# Mutating a Minibinder Against an Actinomycetes HIT Domain-Containing Protein

Target sequence: MTASFDLDAYNERARNGPCFICAMLAGTPGFEHRIVYDDGAHVAFLDRYPTLPGKLLVAPRAHVEDTIGGLTEARYLALHRVVHRVAGALAATVPTERLYVLSLGSRQGHAHVHWHVAALPPGVPYEQQQFHALMAEGAGVLPEDPEQADQLAAALRARLDHPDQRGA

Starting binder sequence: GVRVLVVNLVLDEDGRAVAAVEFDDGRSVEISEERLREVVAELARIARERGVRLRIFSDGDTLYIEIESNDEVRRLIDDLFR

Predicted starting complex, target first:
Amino acid sequence: MTASFDLDAYNERARNGPCFICAMLAGTPGFEHRIVYDDGAHVAFLDRYPTLPGKLLVAPRAHVEDTIGGLTEARYLALHRVVHRVAGALAATVPTERLYVLSLGSRQGHAHVHWHVAALPPGVPYEQQQFHALMAEGAGVLPEDPEQADQLAAALRARLDHPDQRGA
Amino acid sequence: GVRVLVVNLVLDEDGRAVAAVEFDDGRSVEISEERLREVVAELARIARERGVRLRIFSDGDTLYIEIESNDEVRRLIDDLFR
Repeated sequence: MTASFDLDAYNERARNGPCFICAMLAGTPGFEHRIVYDDGAHVAFLDRYPTLPGKLLVAPRAHVEDTIGGLTEARYLALHRVVHRVAGALAATVPTERLYVLSLGSRQGHAHVHWHVAALPPGVPYEQQQFHALMAEGAGVLPEDPEQADQLAAALRARLDHPDQRGA
Repeated sequence: GVRVLVVNLVLDEDGRAVAAVEFDDGRSVEISEERLREVVAELARIARERGVRLRIFSDGDTLYIEIESNDEVRRLIDDLFR
């Protein structure tokens, strides 16, 4: 390696970049996400690099870094009512065989707590289903199609703003 | 082995959002988001053609990329960032 670049300054920017959720909420240019739900305490938005159509993130608006130590039981439950509602909207909007809901708590990831919500479409081969919504193997992330993403966000917003009528 | 890349969206000196790519050997490079998408597509092509496993986990503005690598694959990956 023959780089003469200020490597220490560069590495600090990479490691200490802004919290992407807080930057999104502050309107920081370049950190825009398609927000589909916002009740003043909780936010749901489309993932920037999805491996499945409609992959969502749900988070408290407040920067909380510890799922249990940073959320009372009541706040945890209120957040998870939103997770449930958002997951239902996703399943009603894209073809869905199963829903995956998870949060990762290690210090390696983003410290602002959030939950991934992903829909497994029908027809995914059995041996791929467990990790299909979590990571891509061999195929990468979905190509960016801003028009499709805008249309999906609009459909989700409409459902989340207007309670779905239950058919039976 | 395995080559690991972690990609974060960060602000550069001008306040613009760029993709900061950290390598498991301590190197870091900045690329545009457009270039990042091209690099991810090229990594998928390399993995397919060389028969090595590629795993990508996406978490908001971060990509965690793991690709099985020998010396040849590492060189091909390094060439993507020149």

All structures and binding effects described here are computed predictions, not measurements.

## Glu33→Thr + Leu63→Phe

Carrying Glu33→Thr + Leu63→Phe, the binder is predicted to bind worse than the starting design, which is kept. Binder Glu33 originally forms a salt bridge with target Arg48 and a hydrogen bond with target Tyr49, against which binder Leu63 also packs. The mutant cannot be placed reliably, so its contacts are unknown. Threonine lacks glutamate's charge and reach, and phenylalanine may crowd the tyrosine.

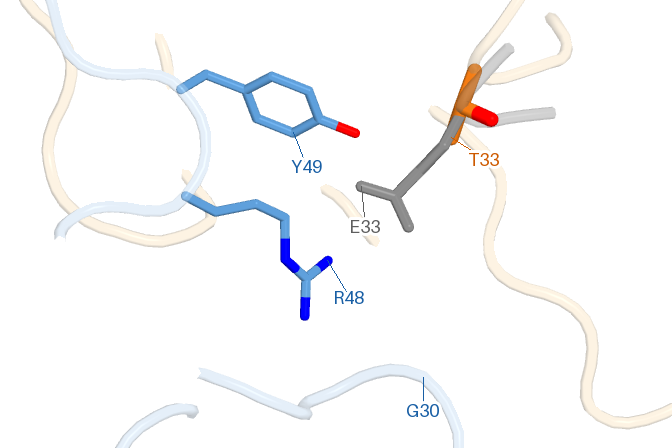
Glu33→Thr near target Arg48 and Tyr49, with the old side chain gray, the new one orange and target residues blue. Each close-up shows one of several predicted models, with close polar atoms joined by dashes; the text follows the consensus of the predictions, so the two can differ.

## Glu33→Met + Arg55→Ser

The predicted outlook for Glu33→Met + Arg55→Ser is weaker binding, so the starting design stays. Binder Arg55, on strand 4, lies against target Met135 and pairs with target Glu137. Again no dependable pose emerges. Neither new residue is charged, so giving up both salt bridges together is a plausible cause.

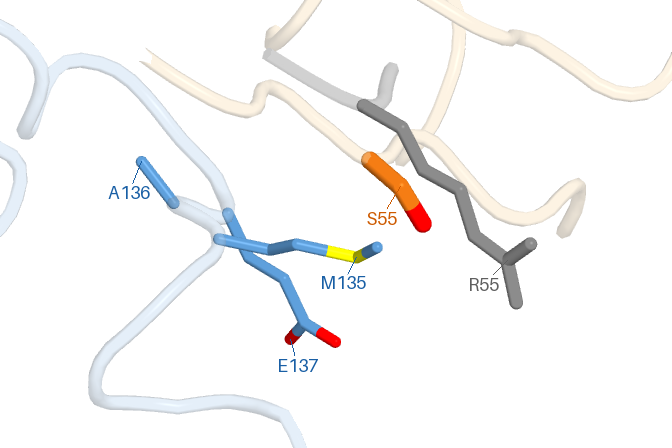
Arg55→Ser beside target Met135, Ala136 and Glu137.

## Leu9→Tyr + Tyr64→Ala

For the Leu9→Tyr + Tyr64→Ala mutant, predicted binding improves greatly, and it becomes the best design so far. On binder strand 1, Tyr9 keeps leucine's contacts with target Phe31 and Arg48, and adds packing and a hydrogen bond with target Tyr49. A ring tipped with a hydroxyl seems well suited to this partly aromatic, partly polar patch.

Ala64 gives up the old tyrosine's packing and hydrogen bond with target Gln108. The binder also shifts, bringing its Glu22 to target Arg13 and its Val40 to target Leu142, while Glu33 loses its hydrogen bond to Tyr49. Either mutation could drive the gain.

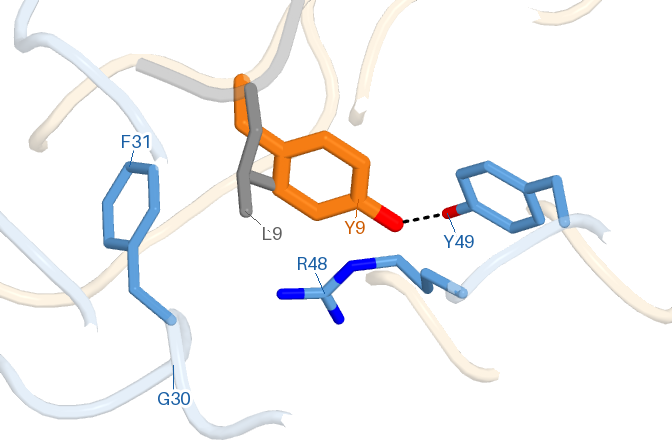
Leu9→Tyr among target Phe31, Arg48 and Tyr49.

## Tyr9→Trp + Glu33→Trp

Introduced into the best design so far, Tyr9→Trp + Glu33→Trp produces a large predicted loss in binding and is discarded. Binder Trp9 still touches target Phe31 and Arg48 and hydrogen-bonds to target Tyr49, but no longer packs against that ring. Binder Trp33 rests on Arg48 and Tyr49 without the salt bridge. Added bulk apparently cannot replace charge pairing and a close fit.

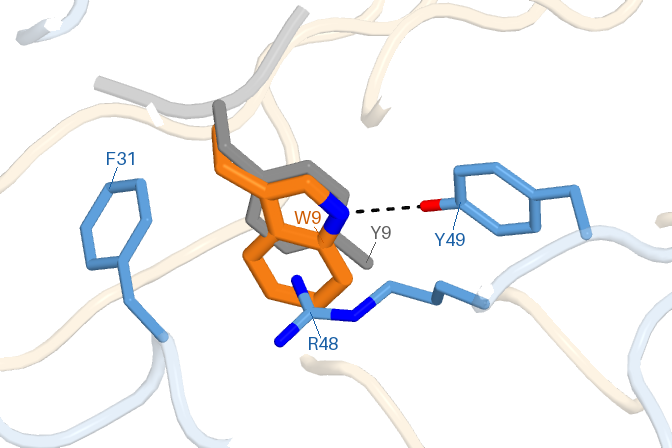
Tyr9→Trp near target Phe31, Arg48 and Tyr49.

## Ala20→Arg + Glu22→Lys + Asp61→Glu

Compared with the best design so far, Ala20→Arg + Glu22→Lys + Asp61→Glu gives looser predicted binding and is dropped. Binder positions 20 and 22, on strand 2, both lose contact with target Arg13: Arg20 only grazes the target, and Lys22 hydrogen-bonds to the backbone of target Arg15. Binder Glu61 preserves aspartate's bonds to target His33 and Arg48 and extends its packing to target Phe31. The likelier fault is placing positive charges beside an arginine-bearing helix.

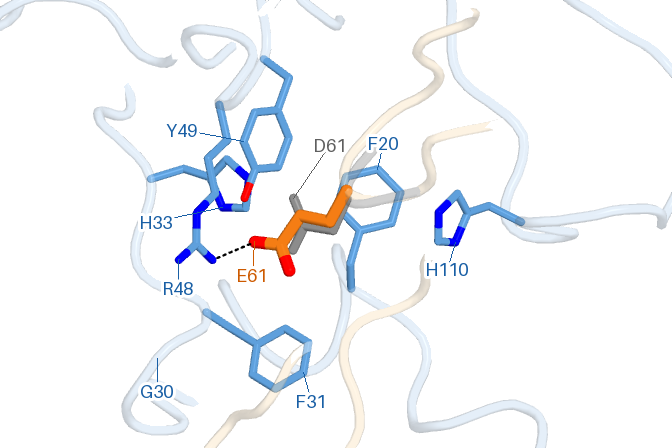
Asp61→Glu with target Phe20, Phe31, His33 and Arg48.

## Asn8→Phe + Ala17→His + Leu36→Phe

With Asn8→Phe + Ala17→His + Leu36→Phe, the binder is expected to bind far worse, and the mutations are not kept. Beforehand, binder Asn8 lies against target Arg13 and Ala14, Ala17 against target Gly30 and Phe31, and Leu36 just reaches target Tyr49. Each becomes a larger ring. Crowding is possible, but without a trustworthy pose it cannot be located.

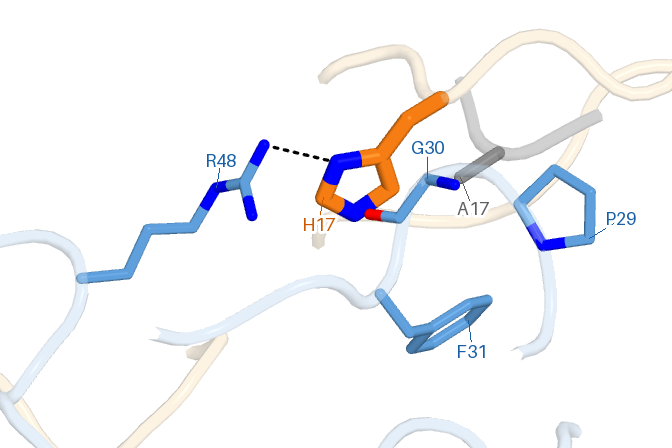
Ala17→His beside target Pro29, Gly30 and Phe31.

## Asn8→Ile + Arg55→Lys + Asp59→Ser

The computed outlook for Asn8→Ile + Arg55→Lys + Asp59→Ser is strongly negative, leaving the best design so far unchanged. Binder Asp59 hydrogen-bonds to target His114 and His116, and through its backbone to target His110. Ser59 makes only glancing contact, suggesting that these histidines favor a carboxylate. Binder Ile8 also loses packing on target Arg13 and Ala14, and Lys55 loses target Glu137, so the cost may be shared.

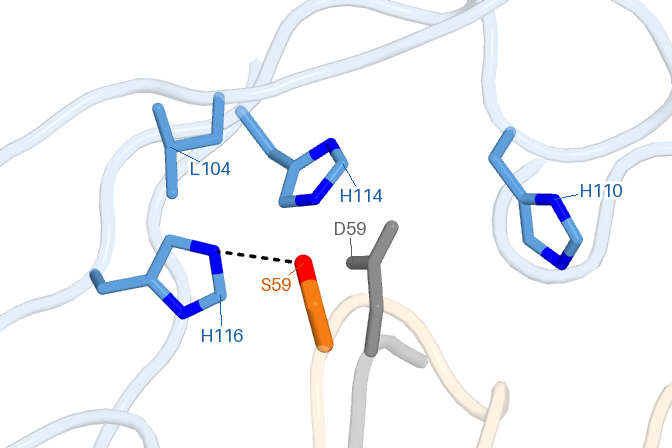
Asp59→Ser facing target His110, His114 and His116.

## Glu22→Asp + Phe23→Leu + Val40→Met

For the Glu22→Asp + Phe23→Leu + Val40→Met mutant, modelled binding stays about the same, and the mutations are not adopted. Binder Asp22 retains the salt bridge with target Arg13, so a shorter acid seems adequate. Position 23 has no lasting target contact either way. Met40, on binder helix 1, trades packing on target Leu142 for a light touch on target Val141, without evident net cost.

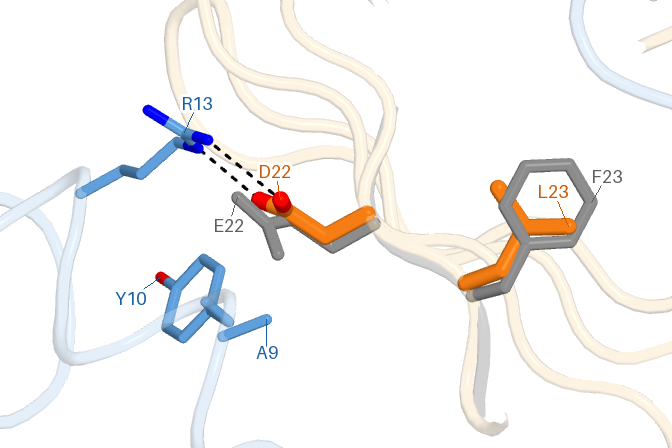
Glu22→Asp + Phe23→Leu near target Ala9, Tyr10 and Arg13.

## Arg55→Thr + Phe57→Met + Asn70→Asp

Introducing Arg55→Thr + Phe57→Met + Asn70→Asp produces a predicted gain in binding, and this mutant becomes the best design so far. Binder Thr55 keeps target Met135 and exchanges target Glu137 for Phe131. Binder Met57 packs on both target Leu134 and Met135, where phenylalanine reached only Leu134. Threonine favors β-strands and methionine is flexible, which may help strand 4 settle against this hydrophobic surface.

Binder position 70 makes no stable target contact before or after. Elsewhere, binder Glu22 switches its salt bridge from target Arg13 to Arg15, and binder Leu11 meets target Pro18. No single mutation can be credited.

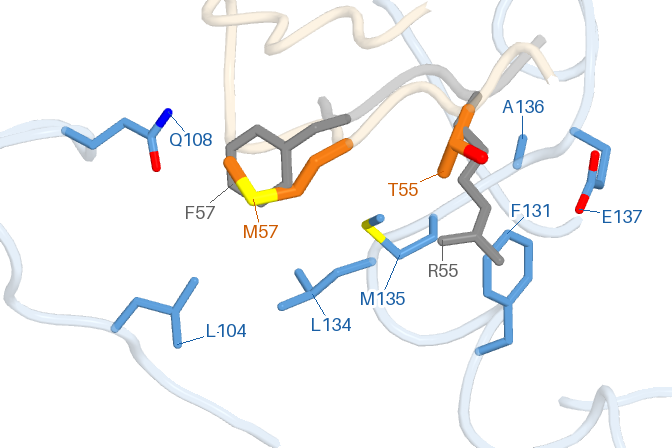
Arg55→Thr + Phe57→Met against target Phe131, Leu134 and Met135.

## Glu22→Asp + Glu33→Ser

Relative to the best design so far, Glu22→Asp + Glu33→Ser gives much looser predicted binding and is set aside. Binder Asp22 pairs with target Arg13 instead of Arg15, while Ser33 loses target Arg48. The pose shifts, and binder Val40, Ala44 and Ile56 lose packing along the target loop spanning Gly138 to Val141. Because Asp22 was tolerated earlier, though in a different background, suspicion falls mainly on Ser33.

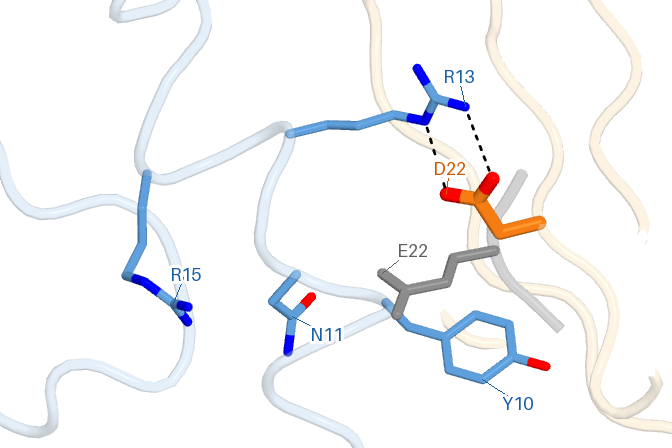
Glu22→Asp near target Arg13 and Arg15.

## Ala17→Glu + Ala41→Pro + Arg53→Ile

Carrying Ala17→Glu + Ala41→Pro + Arg53→Ile, the binder is predicted to bind far worse, and the mutant is rejected. No reliable pose is found, leaving several possible explanations. Glu17 puts a larger, charged group where alanine fits against target Gly30 and Phe31. Pro41, near target Leu142, may distort binder helix 1. Ile53 cannot form arginine's salt bridge with target Glu137.

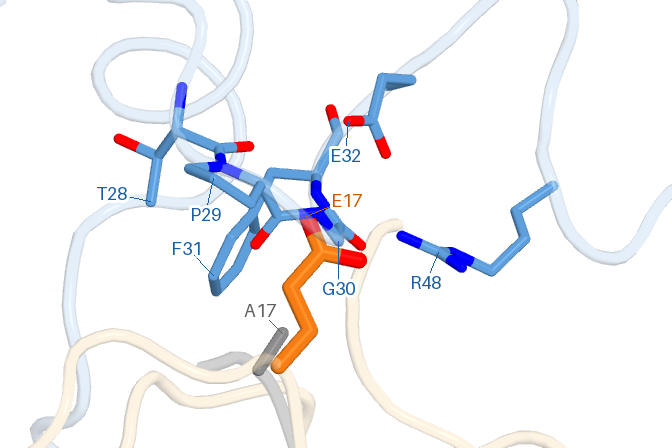
Ala17→Glu near target Gly30 and Phe31, with the mutant laid onto the earlier design's pose.

## Arg37→Phe + Thr62→His

The modelled outlook for Arg37→Phe + Thr62→His is negative, so neither is retained. Binder Phe37 keeps target Leu142 and adds target Tyr49 and Pro143. Binder His62 replaces threonine's side-chain hydrogen bond to target His110 with a backbone one, bonds to target Gln108, and packs along the loop between them. The contacts broaden and do not explain the decline.

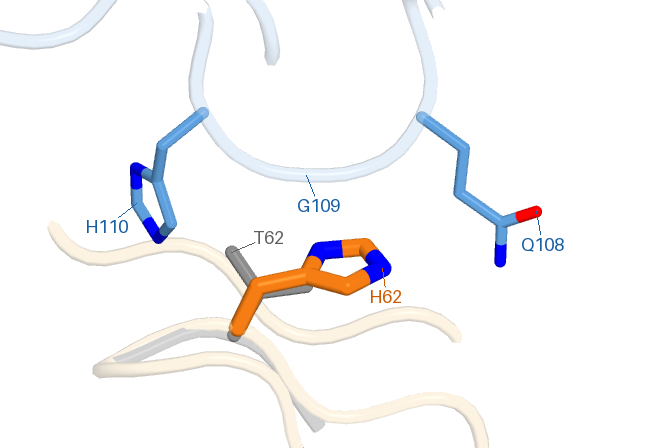
Thr62→His beside target Gln108, Gly109 and His110.

## Asn8→Gln + Glu22→Gln + Ile56→Arg

For the Asn8→Gln + Glu22→Gln + Ile56→Arg mutant, predicted binding deteriorates sharply, and the best design so far stands. Binder position 8 remains peripheral, while neutral Gln22 loses the salt bridge with target Arg15. Binder Arg56 keeps the backbone pairing with target Ala136, but exchanges packing on target Val141 for new contacts, including hydrogen bonds to the backbone of target Pro50, Gly138 and Ala139. The pose moves, and these bonds may not repay the cost of burying a charge.

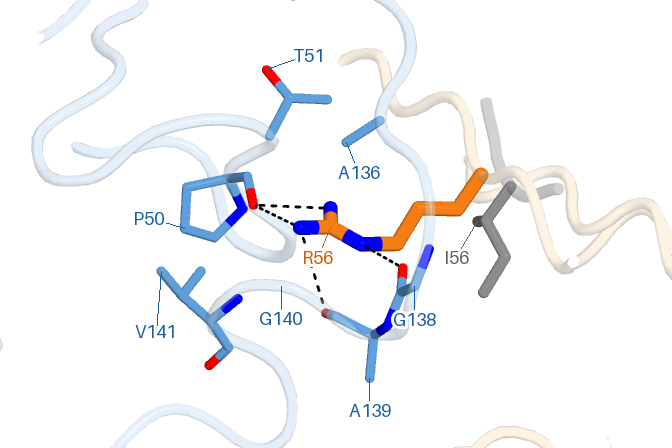
Ile56→Arg among target Pro50, Ala136, Gly138, Ala139 and Val141.

## Ala41→Glu + Ala64→Asp

Adding Ala41→Glu + Ala64→Asp produces a large computed loss in binding, so both alanines stay. They only brush target Leu142 and Gln108, respectively, and neither acid finds a steady partner. The binder shifts, losing its Glu22 salt bridge and the backbone pairing of its Ser58 with target Leu134. Repulsion between binder Glu41 and nearby target Glu144 might contribute, but the local contacts explain little.

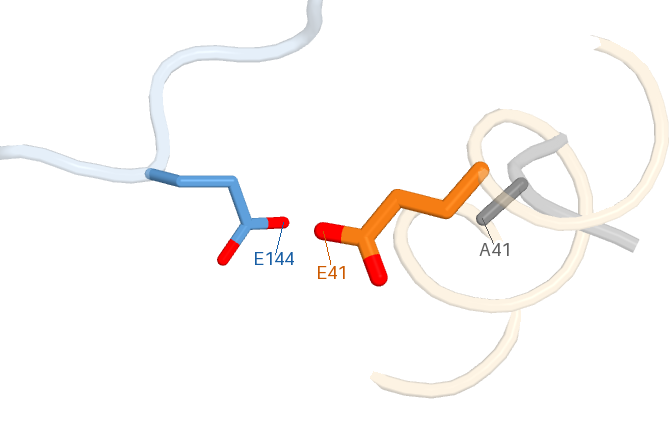
Ala41→Glu near target Glu144.

## Glu22→Gln + Asp61→Gly

Against the best design so far, Glu22→Gln + Asp61→Gly yields much weaker predicted binding and is not carried forward. Binder Gln22 again loses target Arg15. Gly61, in a binder loop, forfeits the hydrogen bond to target His33 and the salt bridge with target Arg48, and scarcely reaches target Phe20. As the pose shifts, binder Tyr9 also loses target Tyr49, suggesting that these acids help hold the binder in position.

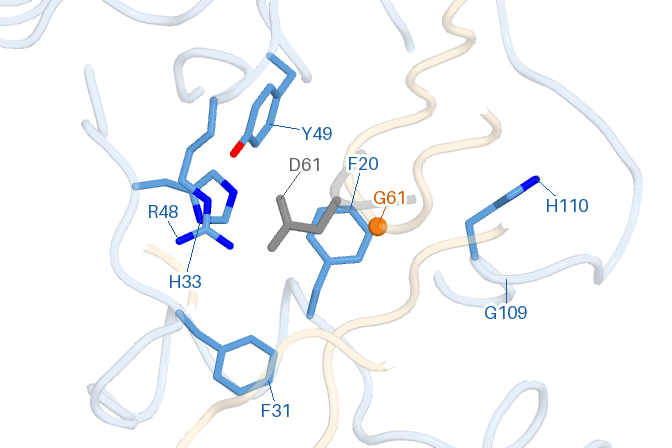
Asp61→Gly near target Phe20, His33 and Arg48.

## What the target wants from a binder

The best design overall carries Leu9→Tyr + Arg55→Thr + Phe57→Met + Tyr64→Ala + Asn70→Asp. It is predicted to bind far better than the starting design, with a confidently modelled interface.

Final binder sequence: GVRVLVVNYVLDEDGRAVAAVEFDDGRSVEISEERLREVVAELARIARERGVRLTIMSDGDTLAIEIESDDEVRRLIDDLFR

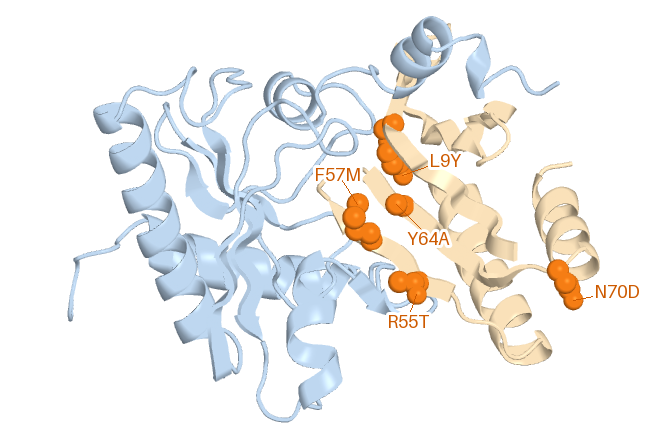
The final complex, with the target pale blue, the binder pale orange and side chains that differ from the start as orange spheres.

Because mutations came in groups, individual preferences are inferences. The predictions favor a binder strand 4 whose residues 54, 56 and 58 pair with the backbone of target Gly138, Ala136 and Leu134. Its side chains should suit a hydrophobic surface: Thr55 and Met57 against target Phe131, Leu134 and Met135, and Ile56 against target Val141.

They also favor binder acids at 33 and 61 for target Arg48, at 59 for target His114 and His116, and at 22 for target Arg13 or Arg15. Binder Tyr9 supplies a ring and hydroxyl for the Phe31, Arg48 and Tyr49 patch, while alanine suits binder positions 17, 41 and 64.

The predictions discourage neutralizing those acids, placing positive charge near target Arg13 and Arg15, and introducing charge at binder positions 41, 56 or 64. Larger side chains deserve caution even when they add contacts, since broader contact does not reliably improve predicted binding.